Mutating a nanobody against a HEAT repeat protein from Myroides guanonis

A lysine near the target's C-terminus, with a charged tip on a long hydrocarbon stem, stood out in a mostly helical site that mixed polar and hydrophobic side chains. The target was a HEAT repeat-containing protein from Myroides guanonis, possibly a single domain of it, and the binder was a 119-residue nanobody. Every structure and every shift in binding below came from computation, not from experiment.

Target: MLLRWAIGNTIYITITEDDVEQILHIIQDKENGMSRQMFVAALGKTTSGKAEDVLIKLLDDDEVVVQALEALCRMKSKKSIEKILTLINHPKALVKKEAQKVLKKLS

Starting nanobody: QVKLQESGGGLVQPGGSLRLSCASSVPISSLFIMGWYRQAPGKQRELVAGINKKGDTLYADSVKGRFTISRDDAKNTVFLQMNSLTTEDTAVYYCNALRDTGDGLESYWGQGTQVTVSS

Co-folded model of the target and the binder:
């Protein structure tokens, strides 16, 4: 876990489009838990439509939802707006705040 | 603070049409996003359509091509034109508005209007 977070932070800084498929495998494996957070955030720096679709599904994953919101915002993902609208009254304050912030930027 | 009043619901046969209206007590130009939600008995409330200040729209997949959301800023009213209705569209339809508070968004709901699609 701790080592994966360190690797994830490095990927966030250095990610390119060539990294997308490997990152998608890491983040869809729920056994990686919260160590996925920086990998999820890093996808926001890419232009991949496949990454966008995976990020939208990850909005249901409590361990990475905040990072998925941030990534979708950086991508300027209009496609995600419908799903983000379901999160603006989320019971967890951090998720609620991030969803509202992202919705305002994407709309 | 923001009062929303729906109208236009009723009983209609399958294949028919209805137009819902949502009147706002404040200028809709001051509201961040307005939309329509619906709730069928025993189900959770779900998004149907939304419209922002710029007129950009979004629709649930189940209603795309059949429903049209629109706004009339001069009348402070948002509309939902519902065509090609099926029994699966039977629900209470709620108007929603999001007001930008600077630090977040506040949500306001109407009382709802019943739409019943039945032979």
């Amino acid at each position: 876990m701790l080592l994966r977070w360190a690797i994830g932070n490095t990927i966030y800084i250095t990610i390119t489009e060539d990294d997308v498929e490997q990152i998608l495998h890491i983040i869809q494996d729920k056994e990686n838990g919260m160590s996925r957070q920086m990998f999820v955030a890093a996808l926001g720096k890419t232009t991949s439509g496949k990454a966008e679709d995976v990020l939208i599904k990850l909005l249901d994953d409590d361990e990475v939802v905040v990072q998925a919101l941030e990534a979708l915002c950086r991508m300027k993902s209009k496609k995600s707006i419908e799903k983000i609208l379901t999160l603006i009254n989320h019971p967890k304050a951090l998720v609620k705040k991030e969803a509202q912030k992202v919705l305002k930027k994407l709309s | 603070q923001v009062k929303l009043q729906e109208s236009g619901g009723g009983l209609v046969q399958p294949g028919g049409s209805l137009r819902l209206s949502c009147a706002s007590s404040v200028p809709i130009s001051s509201l961040f996003i307005m939309g329509w939600y619906r709730q069928a008995p025993g189900k959770q409330r779900e998004l149907v359509a939304g419209i922002n200040k710029k007129g950009d729209t979004l629709y649930a997949d189940s209603v795309k091509g059949r429903f049209t959301i629109s706004r009339d800023d001069a009348k402070n009213t948002v509309f939902l034109q519902m065509n090609s209705l099926t029994t699966e569209d039977t629900a209470v339809y709620y108007c929603n508005a999001l007001r930008d508070t600077g630090d977040g968004l506040e949500s306001y709901w109407g009382q709802g209007t019943q739409v019943t699609v039945s032979s």

Residues were numbered sequentially along each chain, not by an antibody scheme. At the start, the nanobody's CDR3 met target I88, Q100 and K104, and CDR1 met target L103, K104 and S107. CDR2 rested on target I81, and framework L47 on target E82. All changes were made in the nanobody.

Mutant 1. L105→I altered a CDR3 leucine that lay against target Q100 and K104, its backbone hydrogen-bonded to Q100. Predicted affinity rose relative to the starting design. Isoleucine kept those contacts, and the backbone of binder G104 gained a hydrogen bond to target K104. Branching closer to the backbone may have settled the loop against the helix. This became the best design so far.

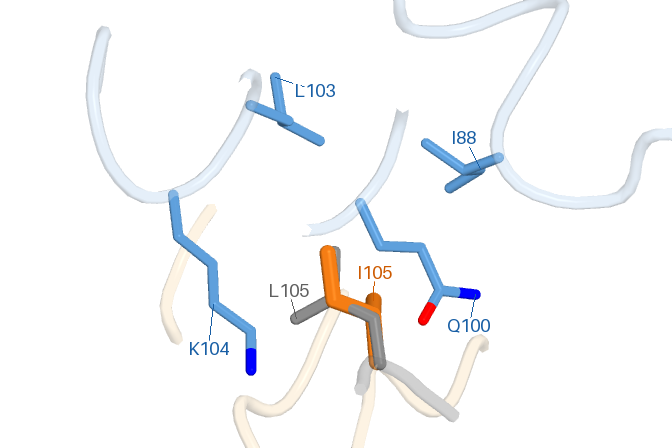
L105→I near target I88, Q100, L103 and K104, with the old side chain gray, the new one orange and target residues blue. Dashes in these pictures mark polar contacts in a single prediction; the description keeps to bonds found in a majority of the models.

Mutant 2. D100→G/D103→P/G104→H changed the CDR3 residues around target K104. D100 had lain against that lysine in a salt bridge, D103 had grazed it, and G104 had bonded to it through the backbone. Predicted binding was sharply reduced, and no reliable placement emerged. Losing the acid or reshaping the loop could each have been responsible. The changes were dropped.

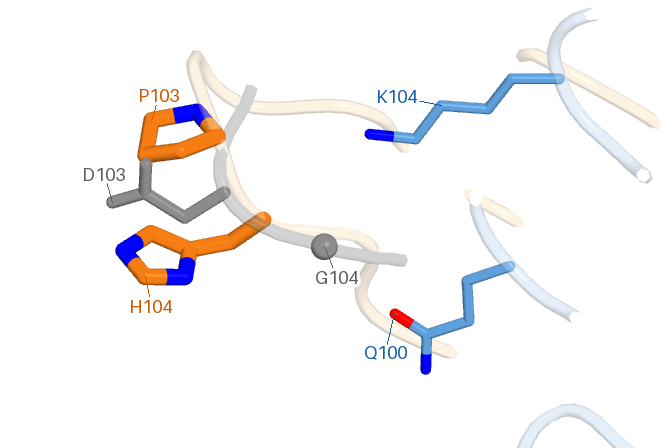
D103→P and G104→H laid onto the earlier pose, beside target Q100 and K104.

Mutant 3. Next came F32→Q/I33→Y/L58→Y. In CDR1, F32 had covered target L103, K104 and S107, while I33 only brushed L103 and S107; in CDR2, L58 had rested on target I81. The combination hurt predicted binding. Q32 found no lasting partner, Y33 met target L85, and Y58 spread over target I81, E82 and L85. Binder Y37 and L47 also reached L85, and binder Y59 bonded to E82, but binder G104 and I105 lost their backbone hydrogen bonds. Gains on one helix apparently failed to offset losses on the other, and the set was discarded.

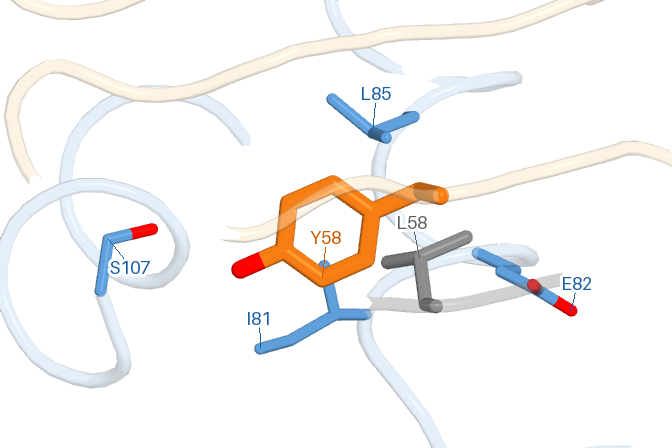
L58→Y with target I81, E82, L85 and S107.

Mutant 4. F32→K/L98→P/G104→V replaced the ring on target L103, K104 and S107, the CDR3 leucine on target I88, and the glycine bonded to target K104. The binder's modelled hold was far weaker, with no dependable binding mode. A positive charge beside the target lysine, or a stiffer CDR3, might explain it, but the effects could not be separated. None was kept.

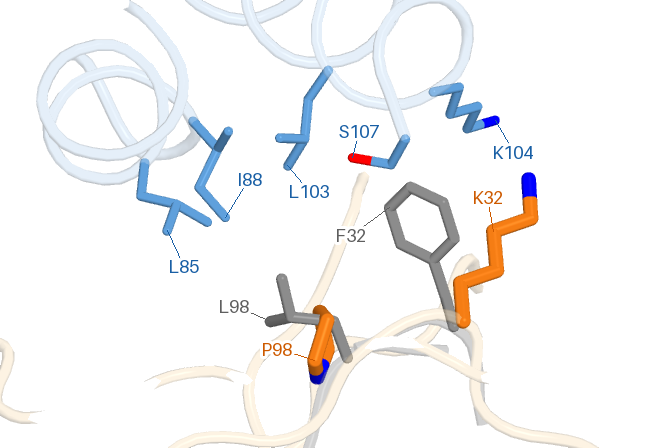
F32→K and L98→P laid onto the earlier pose, with target L85, I88, L103, K104 and S107.

Mutant 5. L58→V/L98→Y/I105→A changed the residues lying on target I81, on I88, and on Q100 and K104, respectively. Predicted affinity fell steeply relative to the best design so far, and the complex could not be modelled with confidence. The shorter valine and alanine may have left hydrophobic surface uncovered, though no single change could be blamed. The set was rejected.

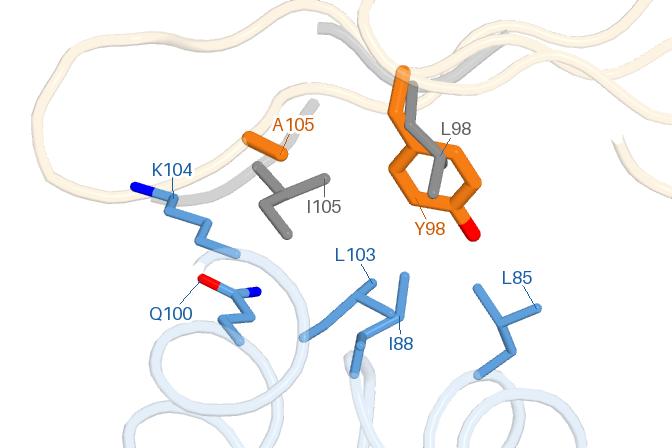
I105→A and L98→Y laid onto the earlier pose, with target L85, I88, Q100, L103 and K104.

Mutant 6. D100→F alone replaced the aspartate salt-bridged to target K104. Following this change, predicted binding was greatly reduced, and the nanobody had no convincing position. A bulky, uncharged ring cannot pair with lysine, and the glycine in mutant 2 could not either, so the charge pair probably anchored the loop. D100 stayed.

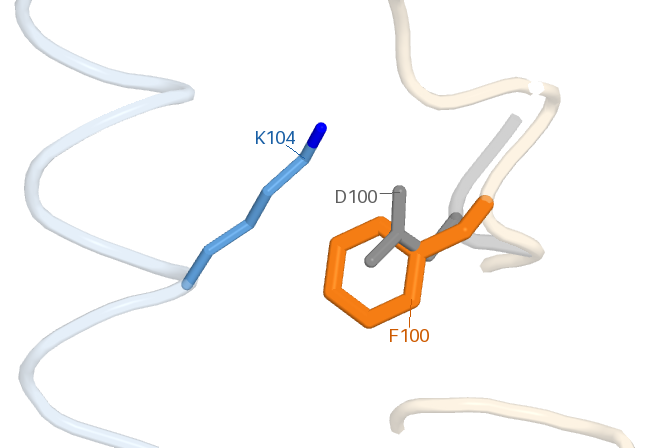
D100→F laid onto the earlier pose, beside target K104.

Mutant 7. I105→E put an acid in place of the isoleucine that lay on target Q100 and K104 and bonded to Q100 through its backbone. It badly hurt predicted binding, leaving no trustworthy model of the complex. Despite the nearby lysine, this position seemed to need a sizeable hydrophobic group against the stems of the target's polar side chains. I105 stayed.

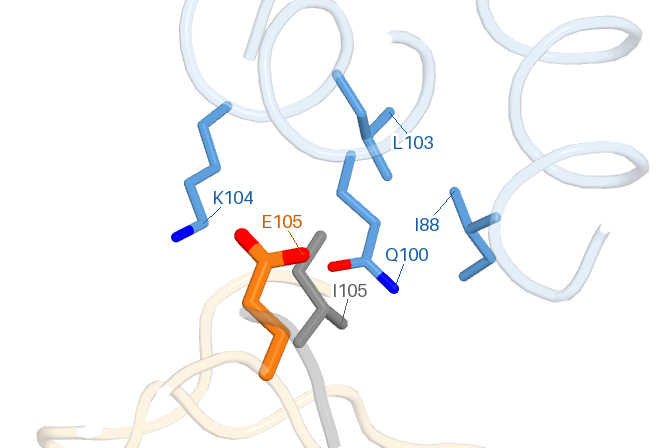
I105→E laid onto the earlier pose, with target I88, Q100, L103 and K104.

Mutant 8. F32→E/I33→E/L98→F changed the CDR1 pair facing target L103, K104 and S107, along with the leucine on target I88. The predicted hold was much weaker. The nanobody moved to the target's N-terminal region, where E32 grazed W5 and F98 met W5, N9 and M38. E33 lay on target L3 and W5 and bonded to the backbone of R4, W5 and A6. Acids may have suited the original hydrophobic patch poorly, and the move was no evidence of a better site. The mutant was dropped.

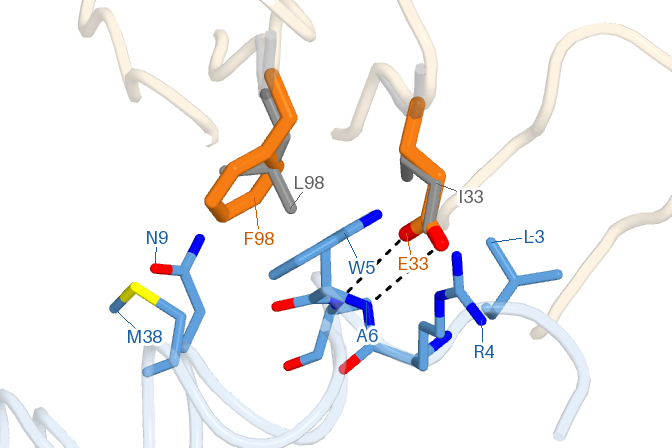
I33→E and L98→F with target L3, R4, W5, A6, N9 and M38, the old binder laid onto the new pose.

Mutant 9. T101→I changed a CDR3 threonine with no persistent target contact. Predicted affinity stayed about level with the best design so far. Isoleucine found no partner either, presumably leaving its extra hydrophobic surface unused. The change was not adopted here.

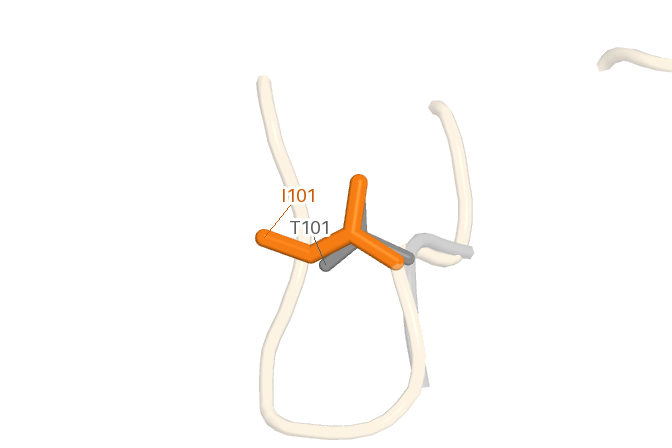
T101→I, with no target residue near enough to be drawn.

Mutant 10. S107→Q lengthened the binder's own S107, a CDR3 residue that had made no regular contact. Computed binding was essentially unaltered. Glutamine just reached target I88 and N89, probably too lightly to matter, and serine was retained.

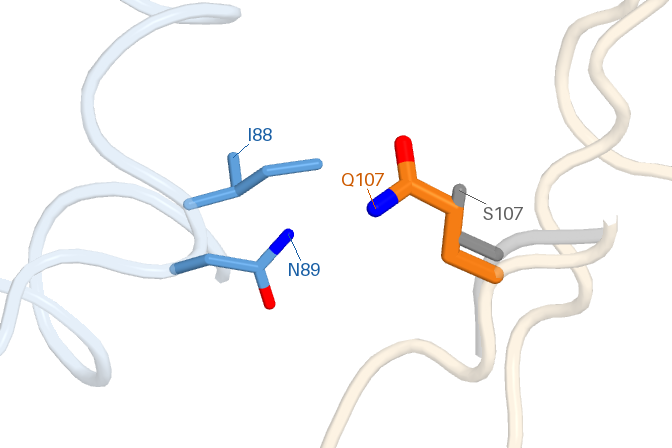
Binder S107→Q near target I88 and N89.

Mutant 11. Next was I33→M/D56→E/T101→I. I33 had only skimmed target L103 and S107, and neither D56 in CDR2 nor T101 had a stable partner. Together the changes helped predicted binding. M33 lay against target L85, E56 formed a salt bridge with target K78, and I101 still made no lasting contact. Flexible methionine and the longer acid plausibly reached partners their predecessors could not. T101→I had been neutral alone, which pointed to the other changes without separating them. All three entered the best design so far.

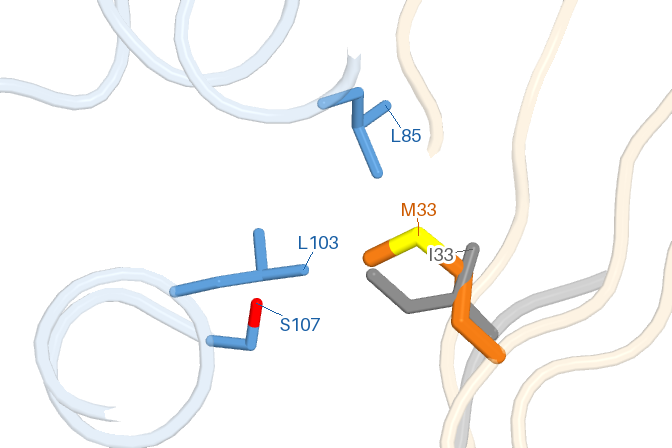
I33→M with target L85, L103 and S107.

Mutant 12. S107→Q was tried on this new background, where the binder's serine grazed target N89. The modelled hold was about unchanged. Glutamine again only brushed target I88 and N89, suggesting a position at the rim of the interface. It was not kept.

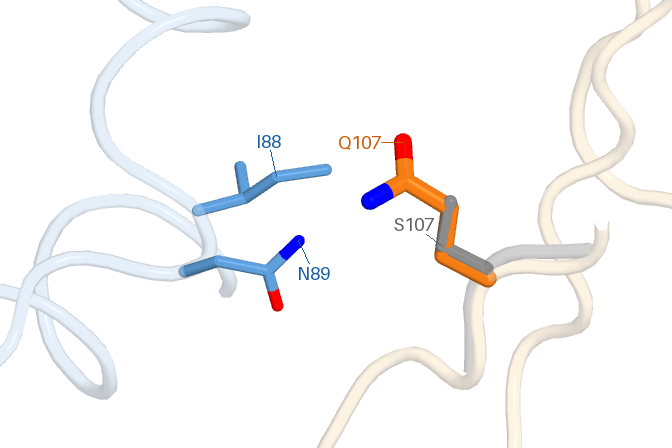
Binder S107→Q on the updated design, near target I88 and N89.

Mutant 13. R99→K exchanged a CDR3 arginine that had no consistent target contact. Predicted affinity remained roughly level. Lysine preserved the charge and likewise stayed clear of the target, so there was probably little to gain or lose. R99 was retained.

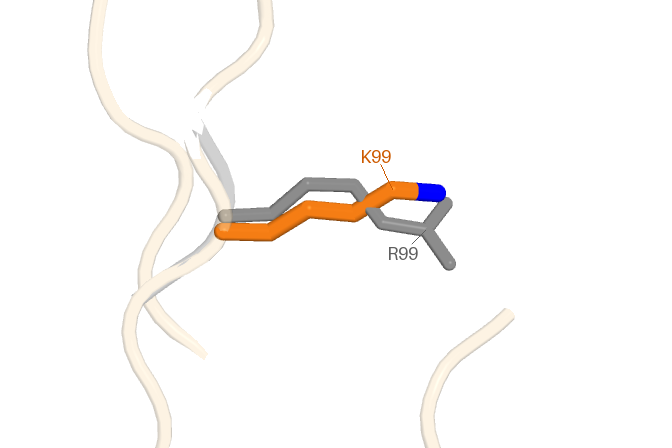
R99→K, with no target residue in drawing range.

Mutant 14. L98→Y, now alone, enlarged the leucine resting on target I88. Predicted binding was practically unaltered. Tyrosine covered target L85 as well as I88, but binder M33 lost its contact with L85, so the gain looked like a trade. This tolerance also suggested that tyrosine was not the main problem in mutant 5, although the background differed. L98 stayed.

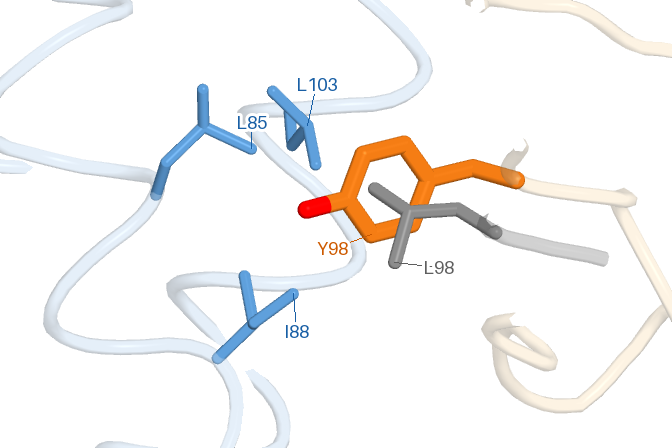
L98→Y with target L85, I88 and L103.

Mutant 15. F32→L trimmed the CDR1 ring that lay over target L103, K104 and S107. This helped predicted binding. Leucine kept K104 and S107 but gave up L103, so the contacts alone did not explain the gain. A smaller side chain that was still hydrophobic may have fitted the helix end more easily; the polar replacements tried earlier had all been in poorer combinations. L32 joined the best design so far.

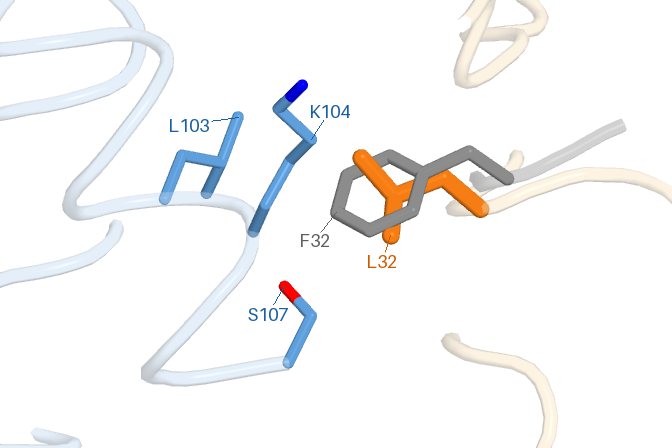
F32→L with target L103, K104 and S107.

Mutant 16. N52→Y enlarged a CDR2 asparagine that just grazed target S107. The binder's predicted hold was weaker. Y52 lay against target I81 and S107, while binder L58 lost its contact with I81. The ring seemed to displace a useful neighbor, and N52 was retained.

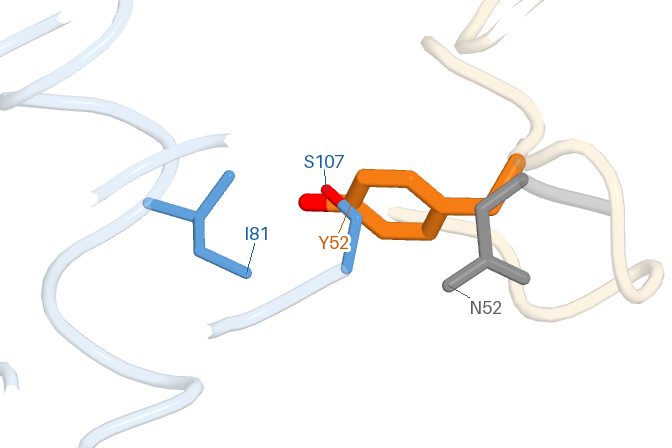
N52→Y with target I81 and S107.

The best design overall was mutant 15, carrying F32→L/I33→M/D56→E/T101→I/L105→I. It was predicted to bind far better than the starting nanobody, with moderate confidence in the modelled interface.

Final nanobody: QVKLQESGGGLVQPGGSLRLSCASSVPISSLLMMGWYRQAPGKQRELVAGINKKGETLYADSVKGRFTISRDDAKNTVFLQMNSLTTEDTAVYYCNALRDIGDGIESYWGQGTQVTVSS

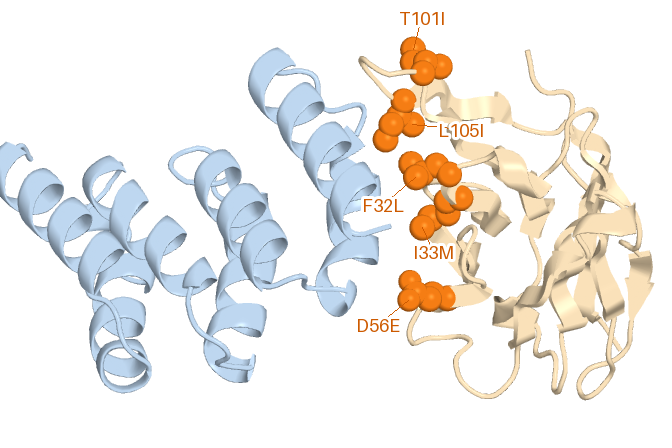
The whole final complex, with the target pale blue, the binder pale orange and side chains that differ from the start as orange spheres.

The predictions favored a binder built around target K104. In the final model, binder D100 formed a salt bridge with it, the backbone of binder G102 hydrogen-bonded to it, and binder L32 and I105 lay against it. L32 also met target S107, while I105 covered target Q100 and L103 and kept its backbone bond to Q100. This part of the site appeared to want an aspartate at binder position 100, flanked by medium-sized aliphatic side chains at 32 and 105.

Along the neighboring helix, the favored design set binder M33 on target L85, L58 on I81, L98 on I88 and L47 on E82, with binder E56 long enough to pair with target K78. The substitutions tried at binder positions 99, 101 and 107 made little difference alone. The predictions argued against losing the acid at 100, putting an acid at 105, or adding a ring at 52 that competed for target I81. Less certainly, since these were tested only in combinations, they also disfavored polar or charged residues at 32, prolines in CDR3 and larger replacements for binder G104.